# Designing a minibinder against a Burkholderiales Xcc1710-like protein

The target is an Xcc1710-like domain-containing protein from Burkholderiales.

Target sequence: MKFQPDLPEGTNIIHAVTRTQVSVNGQPHTSSVLVPGHAPLTAWAPATMEELTANHIAEILPFKPELVILGSGPALRFAHPSVLRPLIDAGIGVETMDTPAACRTYNVLMSEGRKVLAALIIHP

Starting binder sequence: SKEEINRLLKKELGLSAGERALFIRQYGNLSGSDREQFLREFKEWFNMSDESYEEILKALEEMQ

The two are predicted to dock like this:
């Protein structure tokens, strides 16, 4: 039995964050990943915010989140609005922060019952 | 004020309603040096004149 205080059963849980990896559901991830609240994780191509494109952002749309938490990697970086356009046009909120902060924010929002997706850039 | 920021972002940069909402939300959720970084990246992306940038800064101060 998994121990998951304050989170509903069947949700993805982010357990640990280092500069080079994020542990989700007890499994380490050393490259960028999309973490939806209740669907399987999806590998994500951009390794840095500088590589991030609107096409990468559009990959989030099928999950239909109400809010996206974009983790920019070990250092805080922001994305040009044109990169975030697919979310903007779909009316989906997005907040950008560094990846450690994104992981903490995701866990808090999930514990509050929010339909959130963490889009995490992890530098190799 | 929030109304003034919206007006300036639309007038000076032509941002859509969604883009303006993104700016306001992101800025509101940041503090300290993170806000300064956000504003610097924003200014650089849009190649803003110092004059336009200062107008936005003044309007942001009025929100606080």
């Amino acid at each position: 039995m998994k121990f998951q205080p304050d989170l509903p059963e069947g949700t993805n849980i982010i357990h640990a964050v280092t500069r080079t990896q994020v542990s989700v559901n007890g499994q380490p991830h050393t490259s960028s990943v999309l973490v939806p609240g209740h669907a399987p994780l999806t590998a994500w191509a951009p390794a840095t915010m500088e590589e991030l494109t609107a096409n990468h952002i559009a990959e989030i749309l099928p999950f239909k989140p109400e809010l996206v938490i974009l983790g920019s990697g070990p250092a805080l970086r922001f994305a040009h609005p044109s990169v975030l356009r697919p979310l903007i046009d779909a009316g989906i909120g997005v907040e950008t922060m560094d990846t450690p902060a994104a992981c903490r924010t995701y866990n808090v929002l999930m514990s509050e019952g929010r339909k959130v997706l963490a889009a995490l850039i992890i530098h190799p | 004020s929030k109304e003034e920021i919206n007006r300036l972002l639309k007038k000076e940069l032509g941002l859509s309603a969604g883009e303006r909402a993104l700016f306001i939300r992101q800025y509101g959720n940041l503090s300290g040096s993170d806000r300064e970084q956000f504003l610097r990246e924003f200014k650089e992306w849009f190649n803003m004149s110092d004059e336009s940038y200062e107008e936005i800064l003044k309007a942001l101060e009025e929100m606080q």

Every structure here is computed, and every effect on binding is an estimate that no experiment has tested.

## Binder helices 2 and 3

Q: Binder R25 sits near the like-charged target R114, binder Q26 touches target F78 and hydrogen-bonds to the T96 backbone, and binder W45 lies across target F78 through P81. What happens in a mutant combining R25Y, Q26S and W45Y?

A: Predicted binding is far weaker, and the starting design remains the baseline. The mutant has no reliable placement on the target. Smaller side chains at 26 and 45 may give up important contacts, but no single substitution can be blamed.

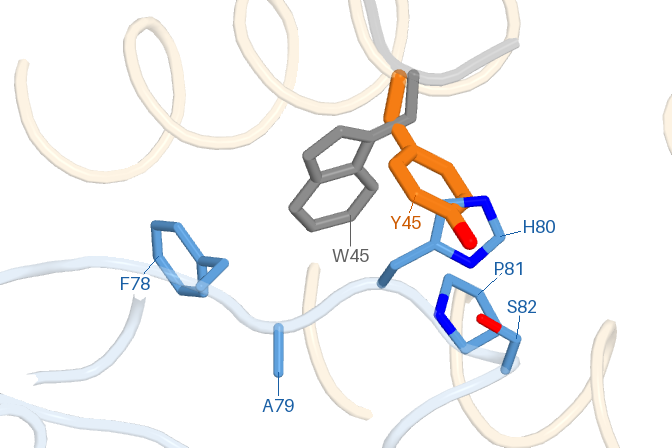
W45Y overlaid on the baseline pose, with the old side chain gray, the new one orange, and target F78, A79, H80, P81 and S82 blue. Here and below, any dashes link polar atoms that lie close in one sampled model; the text counts only contacts that most of the models share.

Q: Binder M48 lies in a loop and makes no lasting contact with the target. What does M48L do?

A: The modelled interaction is essentially unchanged, and the baseline keeps methionine. Leucine also stays clear of the target, which probably explains why this hydrophobic exchange matters so little.

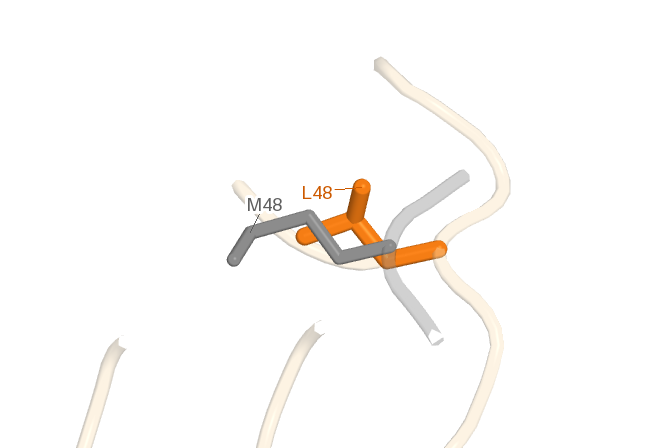
M48L, with no target residue near enough to draw.

Q: Binder E41, on helix 3, rests against target F78 and hydrogen-bonds to its backbone. How does the hydrophobic substitution E41L fare?

A: It performs about the same in silico and is not kept. Leucine still touches F78 but cannot make the hydrogen bond, while binder E19 and F46 lose contact with target P81 and H80, respectively. Nonpolar packing may offset these losses.

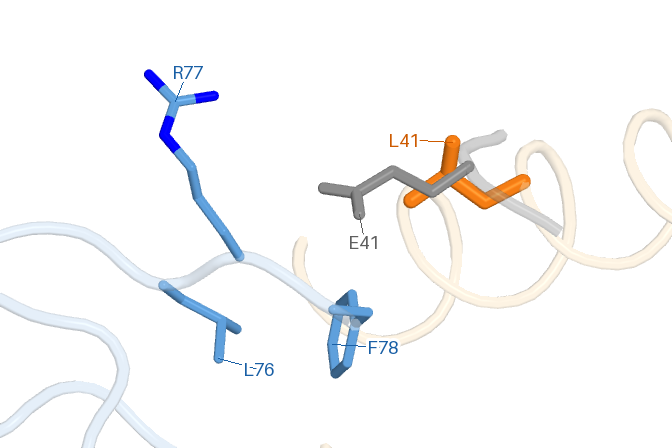
E41L beside target L76, R77 and F78.

## Around target I88 and the G93–T96 strand

Q: Binder L22, on helix 2, meets the hydrophobic target residues P81, L84 and I88. What comes of the more polar L22H?

A: Predicted binding is stronger, and this mutant becomes the baseline. Histidine keeps L84 and I88 and trades P81 for target V94, while binder E19 gains contact with I88. The flat ring may fit better between the target's helix and strand.

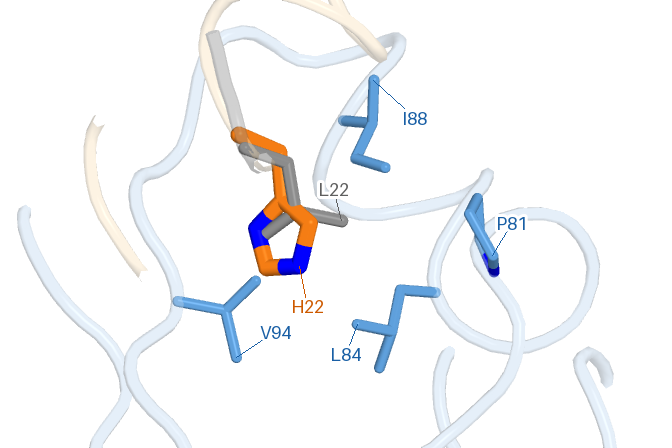
L22H among target P81, L84, I88 and V94.

Q: Farther along helix 2, binder N29 touches target E95 and hydrogen-bonds to it. What is the effect of shortening it with N29S?

A: The mutant outperforms the baseline in silico, so N29S is carried forward. Serine touches E95 without the hydrogen bond, but binder R25 now reaches target G93, and binder Q26 gains a hydrogen bond to target T96. A smaller residue may let the helix settle against the strand.

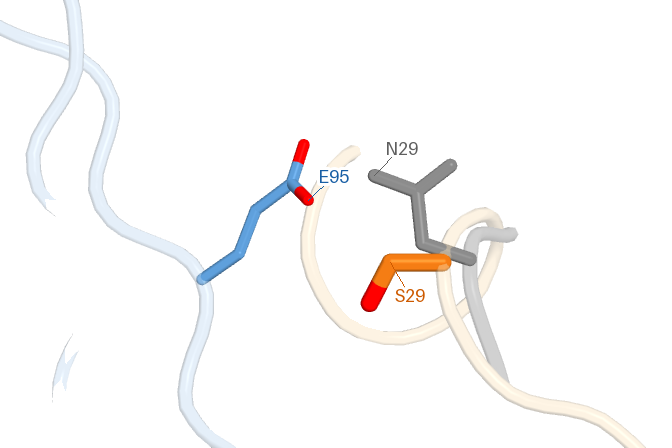
N29S next to target E95.

Q: Binder S29 touches target E95, while binder F38 and E41 contact target F78, with E41 also bonding to its backbone. How do the larger aromatics of S29Y, F38W and E41W affect things?

A: The modelled interaction gets much weaker, and all are discarded. No dependable bound arrangement emerges. Crowding is a plausible cause, since each substitution adds bulk where the proteins already meet, though their effects cannot be separated.

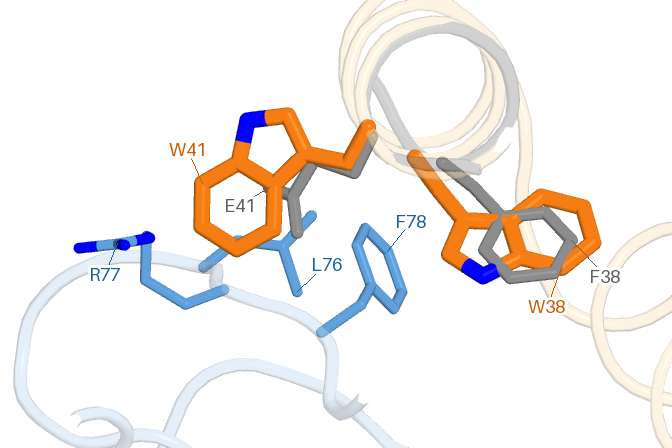
E41W and F38W overlaid on the baseline pose, near target L76, R77 and F78.

Q: Binder R25 now lies against target G93 and E95, forming a salt bridge with the latter. What follows from R25P?

A: It is predicted to diminish binding sharply, so arginine stays. The mutant's position on the target is too uncertain to assign contacts. Proline lacks the backbone amide hydrogen that a helix uses for hydrogen bonding, so it probably distorts helix 2.

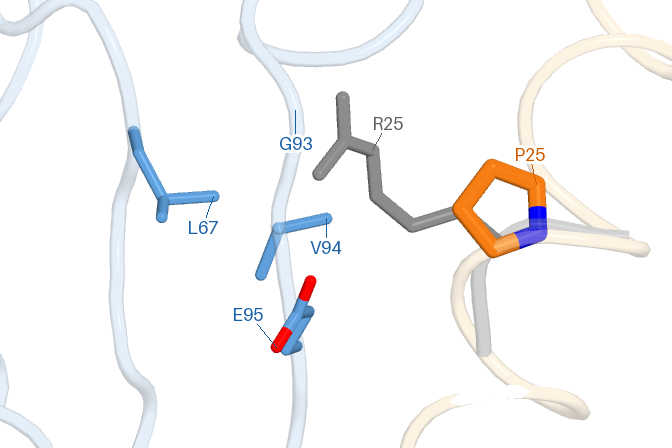
R25P overlaid on the baseline pose, with target L67, G93, V94 and E95.

## Around target P81 and E95

Q: Binder S33 and F42 on helix 3, and E54 on helix 4, have no consistent target contacts. What do S33G, F42Y and E54Q do together?

A: They are predicted to boost binding, and all join the baseline. Y42 reaches target P81, whereas G33 and Q54 stay off the interface. Binder H22 gains a hydrogen bond to the target V94 backbone, although binder Q26 loses its added bond to T96 and binder S29 leaves E95. Aromatic rings often stack well on proline, making Y42 a plausible contributor, but this mutant does not isolate it.

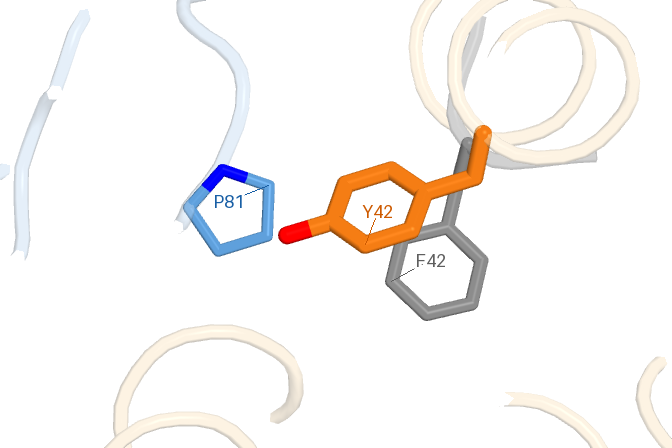
F42Y beside target P81.

Q: Binder F46, on helix 3, presses against target H80 and P81. What happens with F46V, which is smaller but still hydrophobic?

A: The mutant underperforms in silico by a wide margin and is dropped. Valine only grazes P81, and binder E19 loses that contact, even as binder Q26 regains a hydrogen bond to target T96. This site seems to need the reach of the phenyl ring.

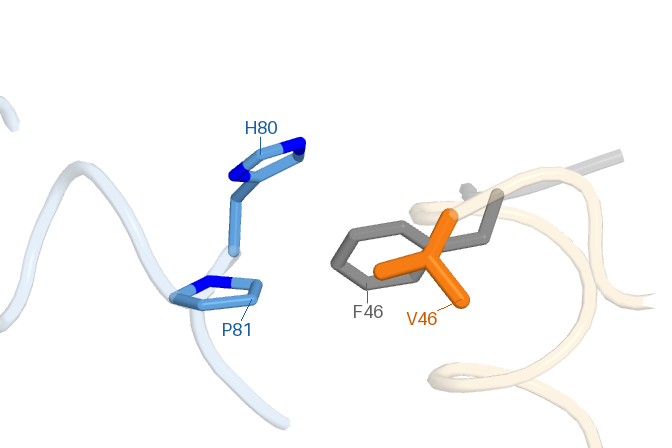
F46V facing target H80 and P81.

Q: Binder R25 still touches target E95 and forms a salt bridge with it. What does removing the charge with R25M do?

A: Predicted binding holds about level, and the baseline stands. Methionine lies against E95, binder S29 gains a hydrogen bond to it, and binder Q26 loses touch with it. The salt bridge appears dispensable, perhaps because serine supplies another polar partner.

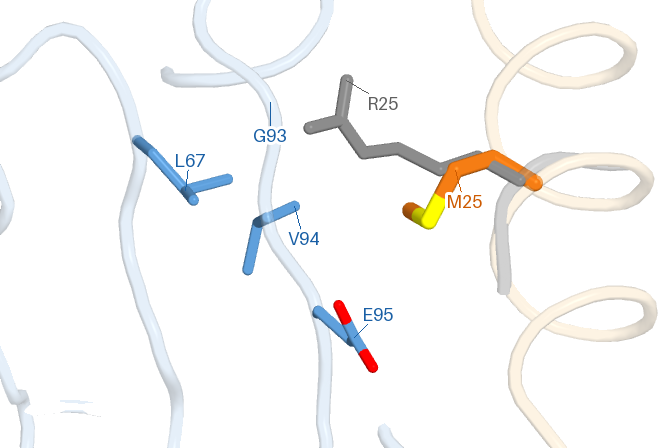
R25M near target L67, G93, V94 and E95.

## The rim of the interface and beyond

Q: Binder loop residue L15 brushes target P81, binder G18 brushes target I88, and binder A59 on helix 4 has no regular partner. How does a mutant with L15A, G18D and A59V fare?

A: The modelled interaction gets weaker, and none is retained. A15 and V59 make no lasting contact, while D18 meets I88 but sits near the negative target D89. Binder E19 loses target P81 and I88, and binder H22 loses L84, despite gains by binder Q26 and S29 along the strand. Charge repulsion, the loss of leucine, or both could be responsible.

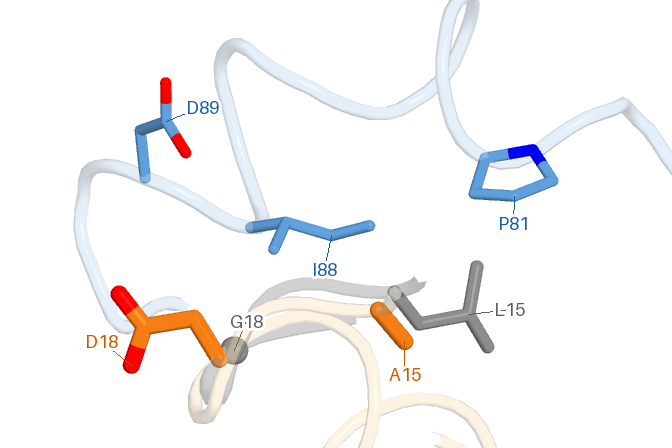
G18D and L15A with target P81, I88 and D89.

Q: Binder K2, L39 and S52, on helices 1, 3 and 4, all lack steady contact with the target. What results from K2E, L39V and S52Q?

A: The mutant roughly matches the baseline in silico and is not adopted. The new residues also stay off the interface. Binder R25 and Q37 lose packing against target E95 and L76, respectively, apparently at little cost.

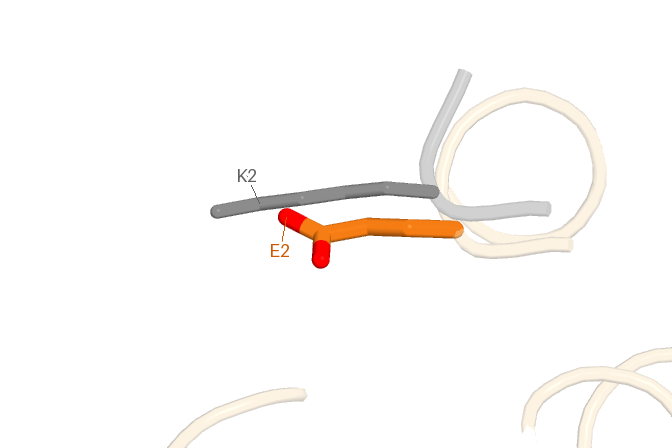
K2E, with no target residue within drawing range.

## The target's L76–H80 loop and the adjoining helix and strand

Q: Binder W45 spans target F78, A79, H80 and P81. What does the small, polar side chain of W45N do here?

A: Predicted binding is weaker, so tryptophan stays. Asparagine touches only H80, and probably leaves too much of this surface uncovered.

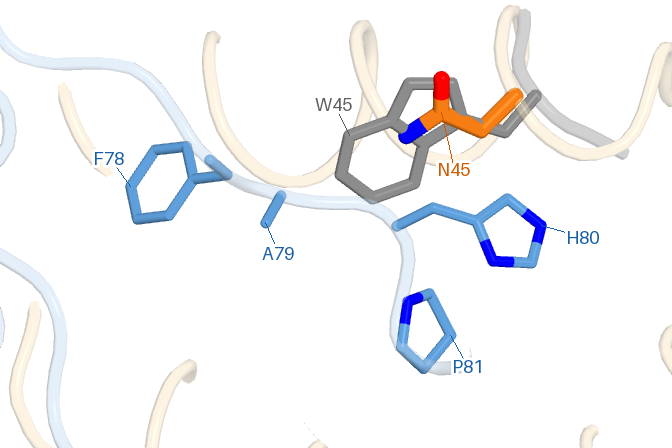
W45N alongside target F78, A79, H80 and P81.

Q: Binder L15 makes only glancing contact with target P81. What happens when L15E puts a charge there?

A: This mutant underperforms in silico and is set aside. Glutamate finds no steady partner. Binder H22 and E41 lose their hydrogen bonds to the target backbone, although binder E19 gains packing against target R85 and binder Q26 a bond to T96. Leucine may help position the binder's helices, since its own slight contact hardly explains the result.

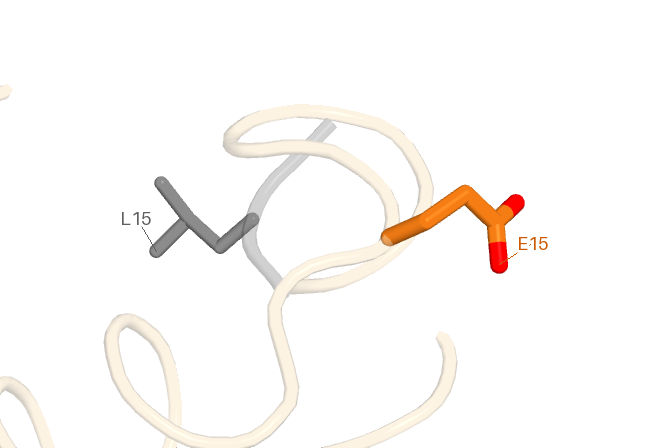
L15E, with the old binder overlaid on the new pose and no target residue near enough to draw.

Q: Binder E19 touches target P81 and I88 and forms a salt bridge with R85, binder R25 pairs with target E95, and binder L30 leans on target F78. What is the combined effect of E19L, R25L and L30R?

A: The modelled interaction gets far weaker, leaving the baseline in place. No trustworthy docking is found. Because position 25 tolerates uncharged methionine, suspicion falls more on the lost R85 pairing or the new charge beside F78, but neither is tested alone.

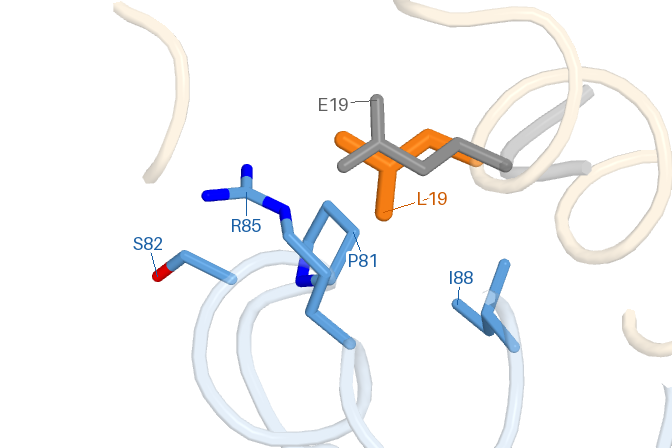
E19L overlaid on the baseline pose, with target P81, S82, R85 and I88.

Q: What happens when binder R25, which lies against target E95 and pairs with its charge, becomes a shorter polar ring in R25H?

A: There is little change in predicted binding, and arginine is kept. Histidine touches E95 and hydrogen-bonds to it, which may stand in for the salt bridge.

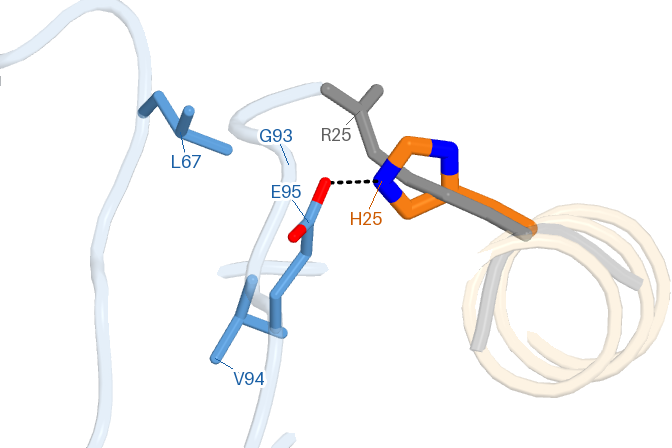
R25H beside target L67, G93, V94 and E95.

Q: Binder E41 now forms a salt bridge with target R77, besides touching F78 and bonding to its backbone. What does the charge reversal E41K do?

A: The mutant is about even with the baseline in silico and is not carried forward. Lysine only skims F78 and makes neither bond, and binder E19 loses target P81. New contacts from binder Q26 to target T96 and binder S29 to target E95 may compensate.

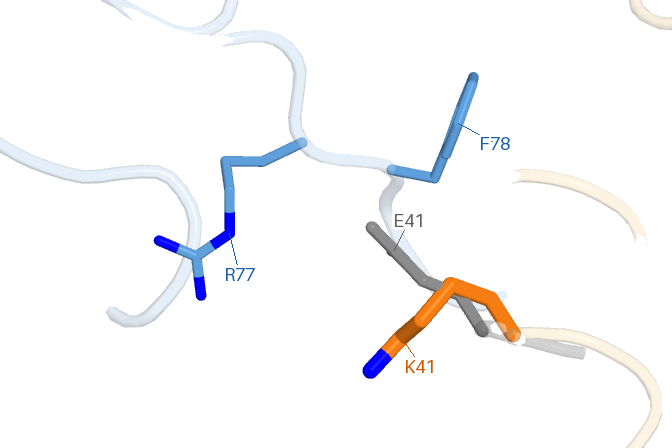
E41K next to target R77 and F78.

Q: Binder W45 covers target F78 through P81 with its broad ring. How does the flexible, nonpolar side chain of W45M compare?

A: The modelled interaction stays much the same, and the baseline retains tryptophan. Methionine misses P81 but keeps F78, A79 and H80. Set beside asparagine, this suggests that hydrophobic coverage matters more here than aromaticity.

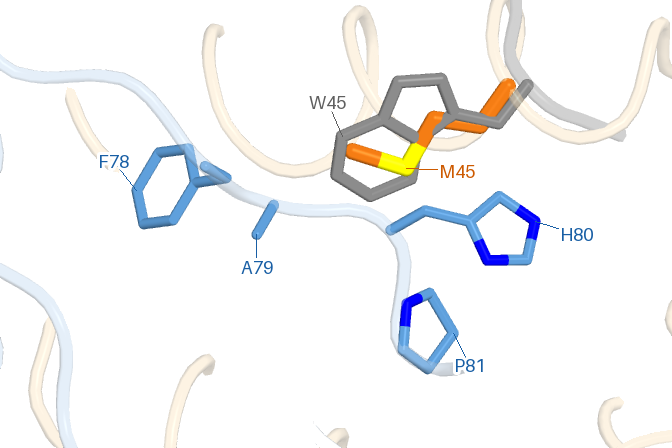
W45M with target F78, A79, H80 and P81.

Q: Binder S52, on helix 4, has no persistent target contact. What does adding a negative charge with S52E do?

A: Predicted binding is essentially unaffected, and serine remains. Glutamate does not engage the target either, probably because this position lies outside the interface.

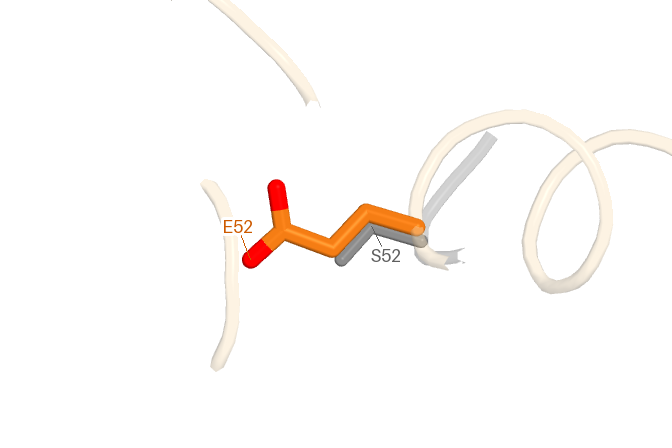
S52E, with no target residue close enough to show.

## The interface as a whole

The best design carries L22H, N29S, S33G, F42Y and E54Q. Its interface is modelled with confidence, and its predicted binding is far stronger than that of the starting design.

Final binder sequence: SKEEINRLLKKELGLSAGERAHFIRQYGSLSGGDREQFLREYKEWFNMSDESYQEILKALEEMQ

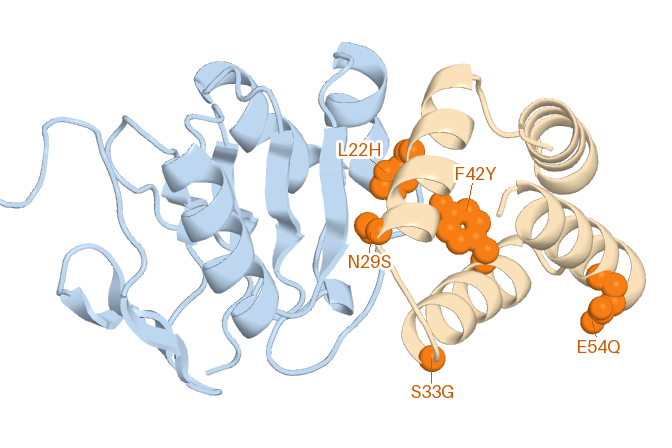
The whole final complex, with the target pale blue, the binder pale orange, and side chains that differ from the start as orange spheres.

The predictions favor a binder that covers the target's F78–P81 stretch with sizeable, mostly nonpolar side chains. Binder L30 and F38 meet target F78, while binder D34 and Q37 contact nearby L76. Binder position 45 accepts tryptophan or methionine, and position 46 strongly prefers phenylalanine to valine. Binder Y42 adds contact with target P81, though its individual contribution is unknown.

On binder helix 2, the predictions favor histidine at 22, between target L84, I88 and V94, and the small serine at 29. The best design also keeps E19 paired with target R85 and Q26 bonded to the target T96 backbone, although neither is varied alone. Other salt bridges appear optional: binder position 25 accepts methionine or histidine, and 41 accepts leucine or lysine.

The modelled results argue against proline at binder position 25, asparagine at 45, valine at 46 and glutamate in place of L15. With less certainty, because the substitutions come in groups, they also discourage an acidic residue near target D89, arginine at binder position 30, and enlarging binder positions 29, 38 and 41 together.